Side-chain edits in a minibinder against a Bdellovibrionales DNA protection protein

The binder covers a mostly helical surface of the DNA starvation/stationary phase protection protein from a Bdellovibrionales bacterium, along with an adjoining loop and the end of the chain. It is a 64-residue minibinder of two helices. Every structure and every effect on binding reported here is computed rather than measured.

Target sequence: MKTNNAKQLFNEPNIRKETFKVPEAVTKIPKSRPITNDKQMVNNFNSLLANEFSLFTKTLNFHWNVTGPRFHSVHQFLNDQYLSLLRVVDDVAERIREIGGNPIGTLTELQRESSLVERPGVRPETSNMIADLMVDHESIELQIKDMLRNYNDSGRDPASEDFLVSLLKKHEEMAWMLKSHIQ

Starting binder sequence: MDRAFLKEAFEALYKYLKELEKSGGSMSEEEKEILWKAVRLIARFQYDYYKEVKKERKKEEKKQ

Backbone model:
């Protein structure tokens, strides 16, 4: 992508919100092996796991490296958030196991599957740390909403749908709290 | 979508924030709204880039 398109960063098109709809019942004959949709679900959840792990590590990294006049409050705030994200990471991995899959768990796999931008060796100022994390929370929210739209089409797994809604709410709350640190 | 463009978008966001902080005081509500629109736009680009990369990997795996 060329730098000439940077102007489009501030001409955001309206993004339609995903509308939750009750999944339609599907009266299909039970399959002898119920995992064809499970494999795509597992892949989608592993993609989410990778992004959650990346966000967890970025939040932890910023917690280690924050400086400046807001140090005390931001350091403790990021401590609370990375601990919450560590729980989220574990919850996603366990959900993958519950739906019959295997979570990825090596740094190589997690890095390969993550889409979040990293800046190795860069220690940004506090406001930039917060903005960076807010972008990532918003990206993961978009990913979760996209996953929820796919479940609406099939009605495949209400437990996974409920899990994703709960996770979406957690990210919205964490992003709202990050927002409060930019004044 | 190019990953280099995405990194440049983050740098543009960081420069905007730095300029706002240099002007002193609290951000106005209008400045906050511009910031949040930028955050949402960059988040969309980051997610769209990921979908493109994932699509390309699937194509390569099927051809093998």
């Amino acid at each position: 992508m060329k730098t000439n398109n940077a102007k489009q960063l501030f001409n955001e098109p309206n993004i339609r919100k995903e509308t939750f709809k009750v999944p339609e019942a599907v009266t299909k004959i039970p399959k002898s092996r119920p995992i064809t949709n499970d494999k795509q679900m597992v892949n989608n959840f592993n993609s989410l796991l990778a992004n959650e792990f990346s966000l967890f590590t970025k939040t932890l990294n910023f917690h280690w490296n924050v400086t400046g006049p807001r140090f005390h409050s931001v350091h403790q705030f990021l401590n609370d958030q990375y601990l919450s994200l560590l729980r989220v990471v574990d919850d996603v991995a366990e959900r993958i196991r519950e739906i019959g899959g295997n979570p990825i768990g090596t740094l190589t796999e997690l890095q390969r599957e993550s889409s979040l931008v990293e800046r190795p060796g860069v220690r940004p100022e506090t406001s930039n740390m917060i903005a960076d994390l807010m972008v990532d929370h918003e990206s993961i929210e978009l990913q979760i909403k996209d996953m929820l739209r796919n479940y609406n089409d099939s009605g495949r797994d209400p437990a996974s749908e409920d899990f994703l809604v709960s996770l979406l709410k957690k990210h919205e709350e964490m992003a709202w709290m990050l927002k409060s640190h930019i004044q | 979508m190019d990953r280099a463009f995405l990194k440049e978008a983050f740098e543009a966001l960081y420069k905007y924030l730095k300029e706002l902080e240099k002007s002193g005081g609290s951000m106005s509500e209008e400045e906050k709204e511009i910031l949040w629109k930028a955050v949402r736009l960059i988040a969309r680009f980051q997610y769209d880039y990921y979908k493109e990369v994932k699509k390309e990997r699937k194509k390569e795996e099927k051809k093998q």

The first round makes L17I+I42V. Binder Leu17, in helix 1, grazes target Ser127, Asn128 and Ala131, while Ile42, in helix 2, rests on target Val135. The pair is predicted to strengthen the interaction and is carried forward. Both new side chains keep the same partners, and binder Lys51 gains a salt bridge to target Asp146, although helix 1 gives up some contacts. The contacts do not clearly explain the gain or assign it to either edit.

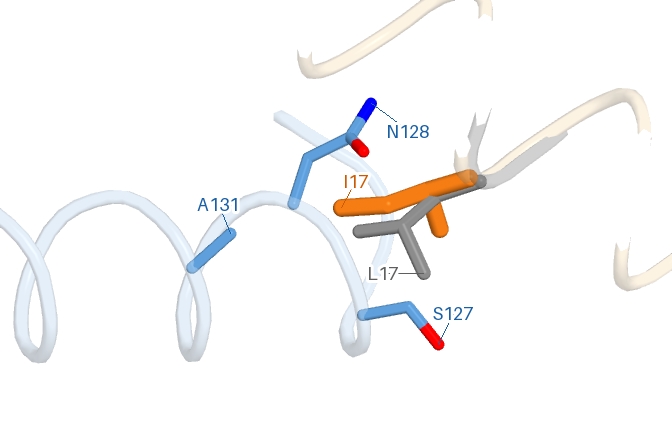
L17I beside target Ser127, Asn128 and Ala131, with the old binder laid onto the new pose (old side chain gray, new one orange, target residues blue). Here and below, any dashes link polar atoms that lie close in one sampled model; the discussion ignores those that don't recur across predictions.

Round 2 makes L6Y+Q46Y. In helix 1, Leu6 packs against target Val117. In helix 2, Gln46 lies against target Leu116 and hydrogen-bonds to Asp136, Ser139 and the Val117 backbone. Predicted affinity worsens sharply, and the pair is dropped. The binder shifts and Tyr6 finds no stable partner. Tyr46 lies along target Ser115 to Val117, bonding to the Ser115 backbone in place of the glutamine's partners. Either bulky ring could be responsible.

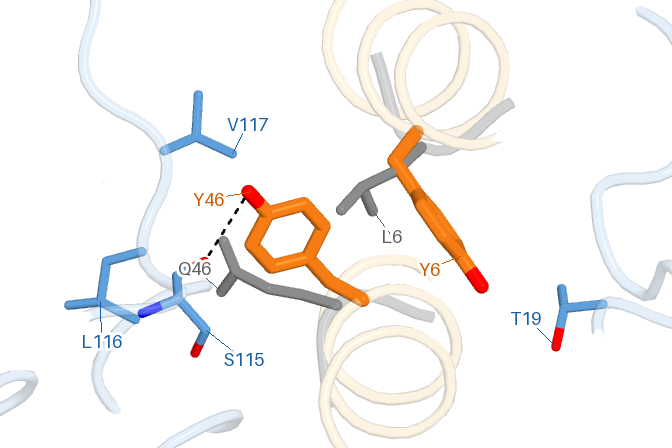
L6Y+Q46Y near target Ser115, Leu116 and Val117, with the old binder laid onto the new pose.

Round 3 makes F10L in helix 1, where the phenylalanine covers target Val117 and Val135. Under this edit the modelled interface becomes weaker, so Phe10 stays. Leucine reaches both valines, but hydrogen bonds from binder Tyr14, Ala43 and Gln46 are lost. The larger ring probably fills this hydrophobic patch in a way that positions its neighbors.

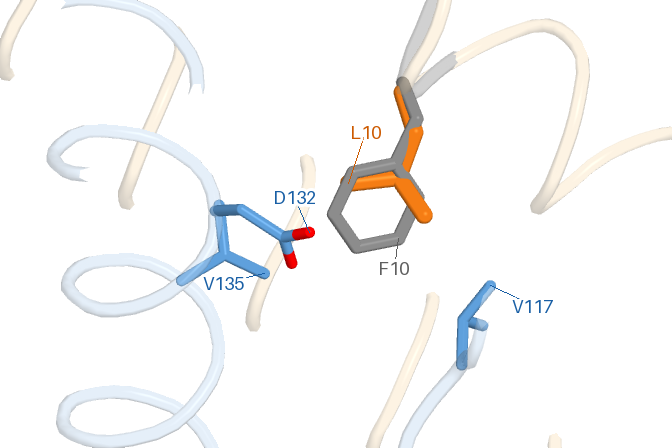
F10L with target Val117, Asp132 and Val135.

Round 4 makes A43V+Q46N in helix 2. Ala43 sits against target Val135 and Glu138, its backbone bonded to Ser139, and Gln46 bridges the target's loop and helix. For predicted binding, the pair is severely detrimental and is discarded. No reliable bound arrangement emerges. Asparagine may be too short to make the bridge, or valine may crowd the surface.

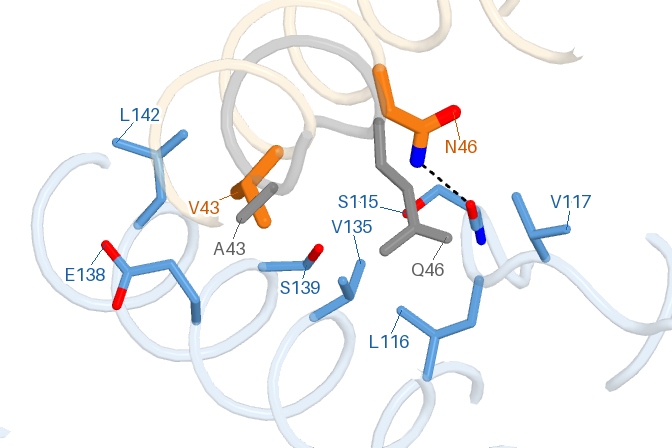
A43V+Q46N with target Ser115 to Val117, Val135, Glu138, Ser139 and Leu142.

Round 5 makes K18P+Q46R. Lys18, in helix 1, has no lasting target contact, whereas Gln46 bonds to target Val117, Asp136 and Ser139. The pair greatly weakens the predicted interaction and is not kept. In a shifted complex, Pro18 touches target Glu125 and Asn128. Arg46 lies on target Val117 and Val135 without the glutamine's hydrogen bonds, close to the like charge of Arg119. Binder Leu6 and Phe10 lose Val117. Charge repulsion and a helix distorted by proline are both plausible causes.

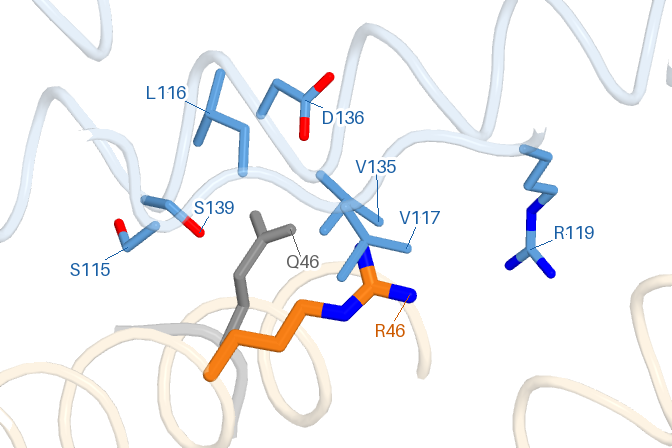
Q46R among target Val117, Arg119, Val135, Asp136 and Ser139.

Round 6 makes E11A in helix 1, at a glutamate with no persistent target contact in the best design so far. Predicted affinity is about maintained, and the edit is not adopted. Alanine also stays clear of the target, so there is probably little to lose here.

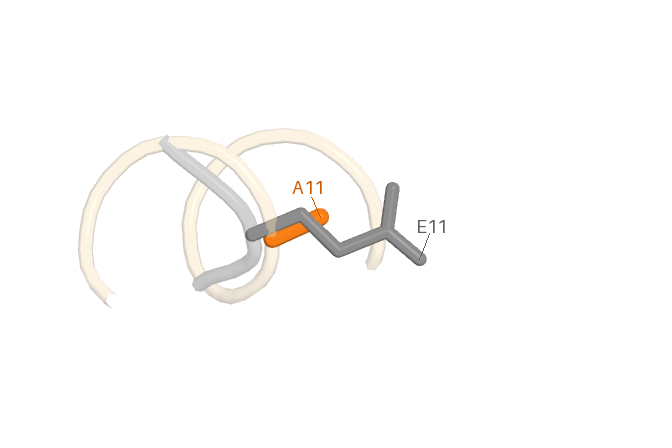
E11A, with no target residue close enough to be drawn.

Round 7 makes A43T+E61Y in helix 2. Ala43 contacts target Val135, Glu138 and Ser139, and Glu61 only brushes target Arg112. The modelled interface becomes neither clearly stronger nor weaker, and the pair is set aside. Thr43 hydrogen-bonds to target Glu138 and Tyr61 meets Lys39, but the binder moves and loses packing on target Met134, Leu142 and Ile182. The gains and losses may cancel.

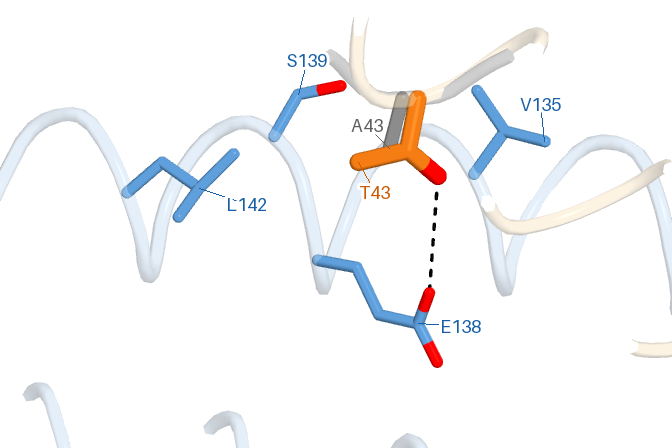
A43T with target Val135, Glu138, Ser139 and Leu142.

Round 8 makes R3H+E21V in helix 1. Arg3 has no consistent partner at this stage, while Glu21 hydrogen-bonds to target Ser127 and sits near the like charge of Glu125. The pair is computed to be detrimental to binding and is dropped. His3 also lacks a partner, and Val21 touches Ser127 but cannot bond through its side chain. As the binder shifts, Leu6 leaves target Val117 and Phe10 leaves Val135. The lost hydrogen bond may outweigh the relief from repulsion, though R3H could contribute.

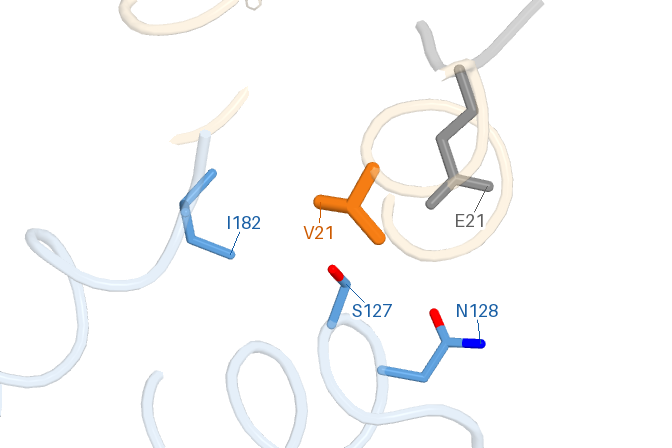
E21V near target Ser127, Asn128 and Ile182, with the old binder laid onto the new pose.

Round 9 makes E61A near the end of helix 2, where the glutamate skims target Arg112. The edit leaves the predicted interaction essentially unchanged and is not kept. The binder moves and Ala61 has no regular partner, which suggests that the glutamate contributes little in this design.

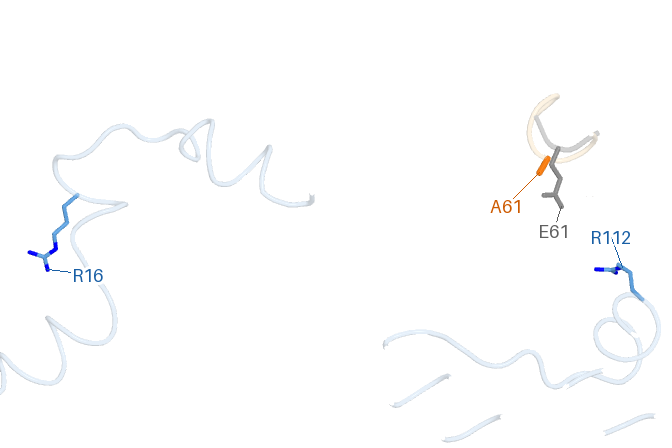
E61A with target Arg16 and Arg112.

Round 10 makes V53L in helix 2, at a valine that does not reliably reach the target. Predicted affinity improves, and this becomes the best design so far. Leu53 packs against target Ser115, probably thanks to its longer side chain. The binder resettles, with Tyr49 joining it on Ser115 and Tyr50 moving to target Gln143, while Lys51 loses its salt bridge.

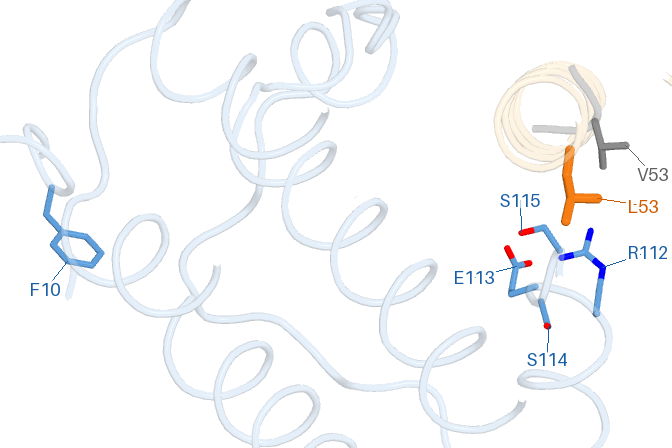
V53L with target Phe10 and Arg112 to Ser115.

Round 11 makes E11P+R57A. Glu11 makes glancing contact with target Arg119. Arg57, in helix 2, lies against target Arg112 and Glu113, bonding to the backbone of the first and forming a salt bridge with the second. The interface is predicted to become far weaker, and the pair is discarded. The computation finds no trustworthy placement for the binder. Proline may disrupt helix 1, and alanine cannot replace the arginine's polar contacts, but the two effects cannot be separated.

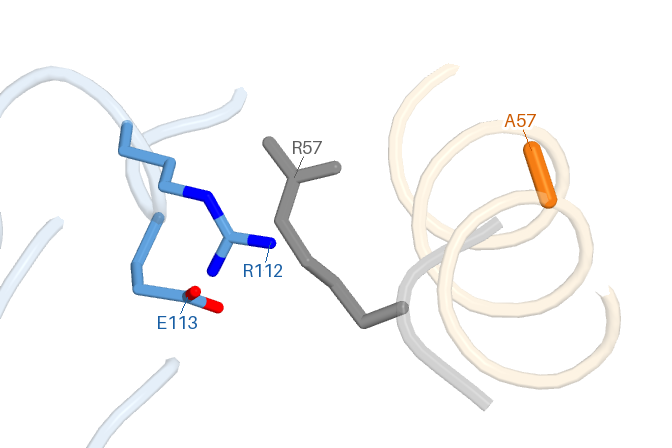
R57A with target Arg112 and Glu113, the variant laid onto the earlier design's pose.

Round 12 makes Y49M in helix 2, where the tyrosine rests on target Ser115. For predicted binding the edit is roughly neutral, and Tyr49 stays. Methionine makes the same contact, so the position appears to need neither the ring nor its hydroxyl.

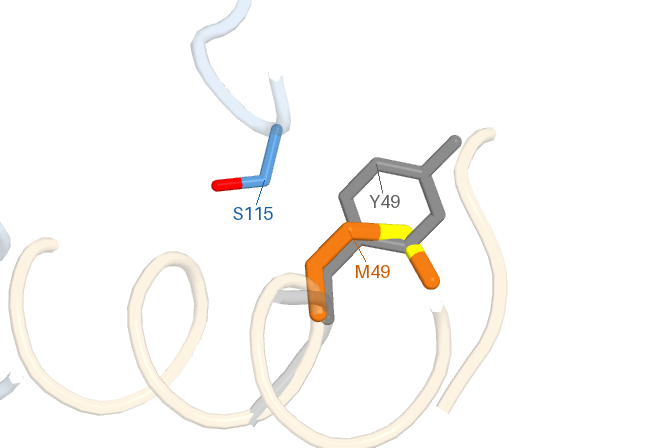
Y49M beside target Ser115.

Round 13 makes L6K at the helix 1 leucine that packs against target Val117. The edit greatly weakens the predicted interaction and is dropped. Lys6 still touches Val117 and bonds to the target's Ser115 backbone, but the binder shifts, losing the contact of Tyr49 with Ser115 and a salt bridge from Glu60 to target Arg112. A charged, flexible side chain probably seats poorly against this valine, and the new bond does not compensate.

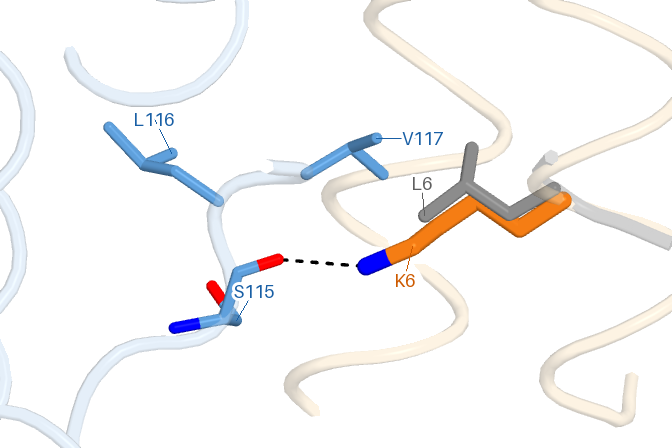
L6K with target Ser115, Leu116 and Val117.

Round 14 makes K7T+E11A in helix 1. Lys7 lies against target Val117, and Glu11 is just within reach of target Arg119. Predicted affinity improves, and both edits are carried forward. Thr7 and Ala11 touch those same residues only lightly, but binder Arg3 now bonds to the backbone of target Ser114 and Leu116, and Tyr14 reaches target Pro124. Smaller side chains may let the helix settle against the loop. The neutral result for E11A alone points toward K7T, but it comes from an earlier design and does not settle the credit.

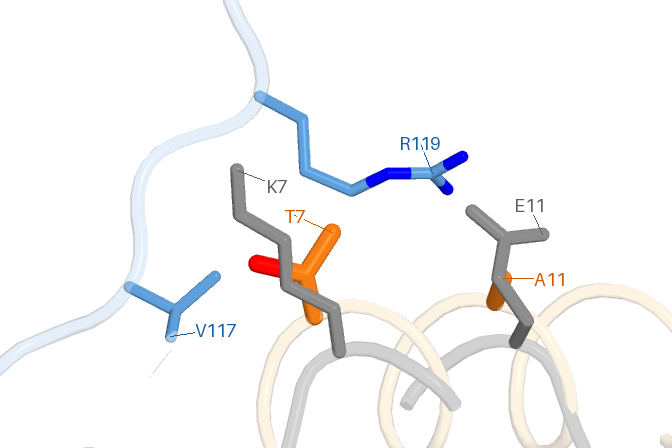
K7T+E11A with target Val117 and Arg119.

Round 15 makes K18D+W36L. Lys18 has no stable partner, while Trp36, in helix 2, covers target Met134, Lys179 and Ile182. The modelled interface stays about as strong, and the pair is not adopted. Leu36 keeps only Lys179, but Asp18 bonds to target Asn128, binder Leu35 picks up Ile182, and binder Lys54 forms a salt bridge with target Asp146. These additions may offset the loss of the tryptophan.

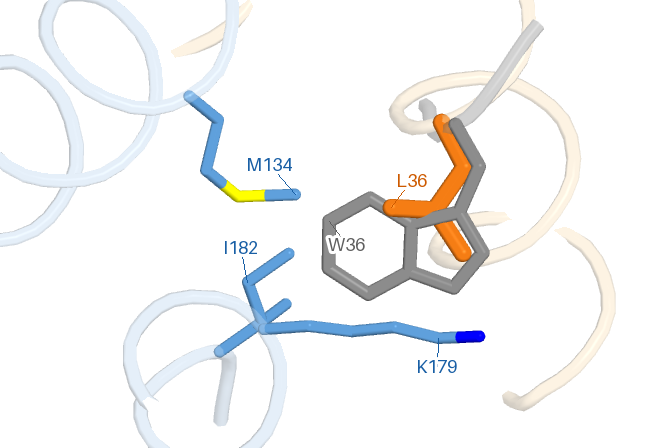
W36L with target Met134, Lys179 and Ile182.

The best design overall is that of round 14, carrying K7T+E11A+L17I+I42V+V53L. Its interface is modelled with confidence, and it is predicted to bind far better than the starting design.

Final binder sequence: MDRAFLTEAFAALYKYIKELEKSGGSMSEEEKEILWKAVRLVARFQYDYYKELKKERKKEEKKQ

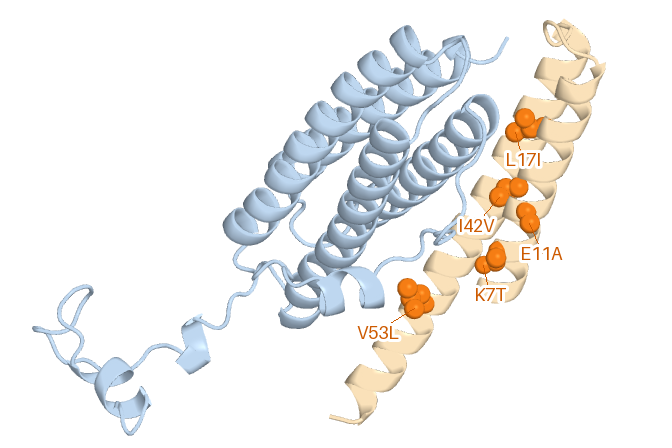
The whole final complex, with the target pale blue, the binder pale orange and the side chains that differ from the start as orange spheres.

The predictions favor hydrophobic cover for target Val117 and Val135. The clearest evidence is for binder Leu6, which outperforms lysine, and Phe10, which outperforms leucine, with Val39, Val42 and Ala43 completing the patch. They also favor leucine over valine at binder position 53, reaching target Ser115, and the smaller pair of Thr7 and Ala11 beside the loop.

Around this patch, the favored designs use polar side chains with matching partners. Binder Gln46 links the target's Val117 backbone to Asp136 and Ser139, and every variant replacing it fares far worse, though each carries another edit. Binder Glu21 at target Ser127 and Arg57 at Glu113 appear worth keeping, with the same caveat. Binder Tyr14 and Tyr47 bond to target Asp132 and Asp146, respectively, but are untested. Binder positions 49 and 61 tolerate the substitutions tried. The predictions argue against lysine at position 6, a smaller side chain at position 10 and, less certainly, proline in helix 1 or any loss of the hydrogen bonds at position 46.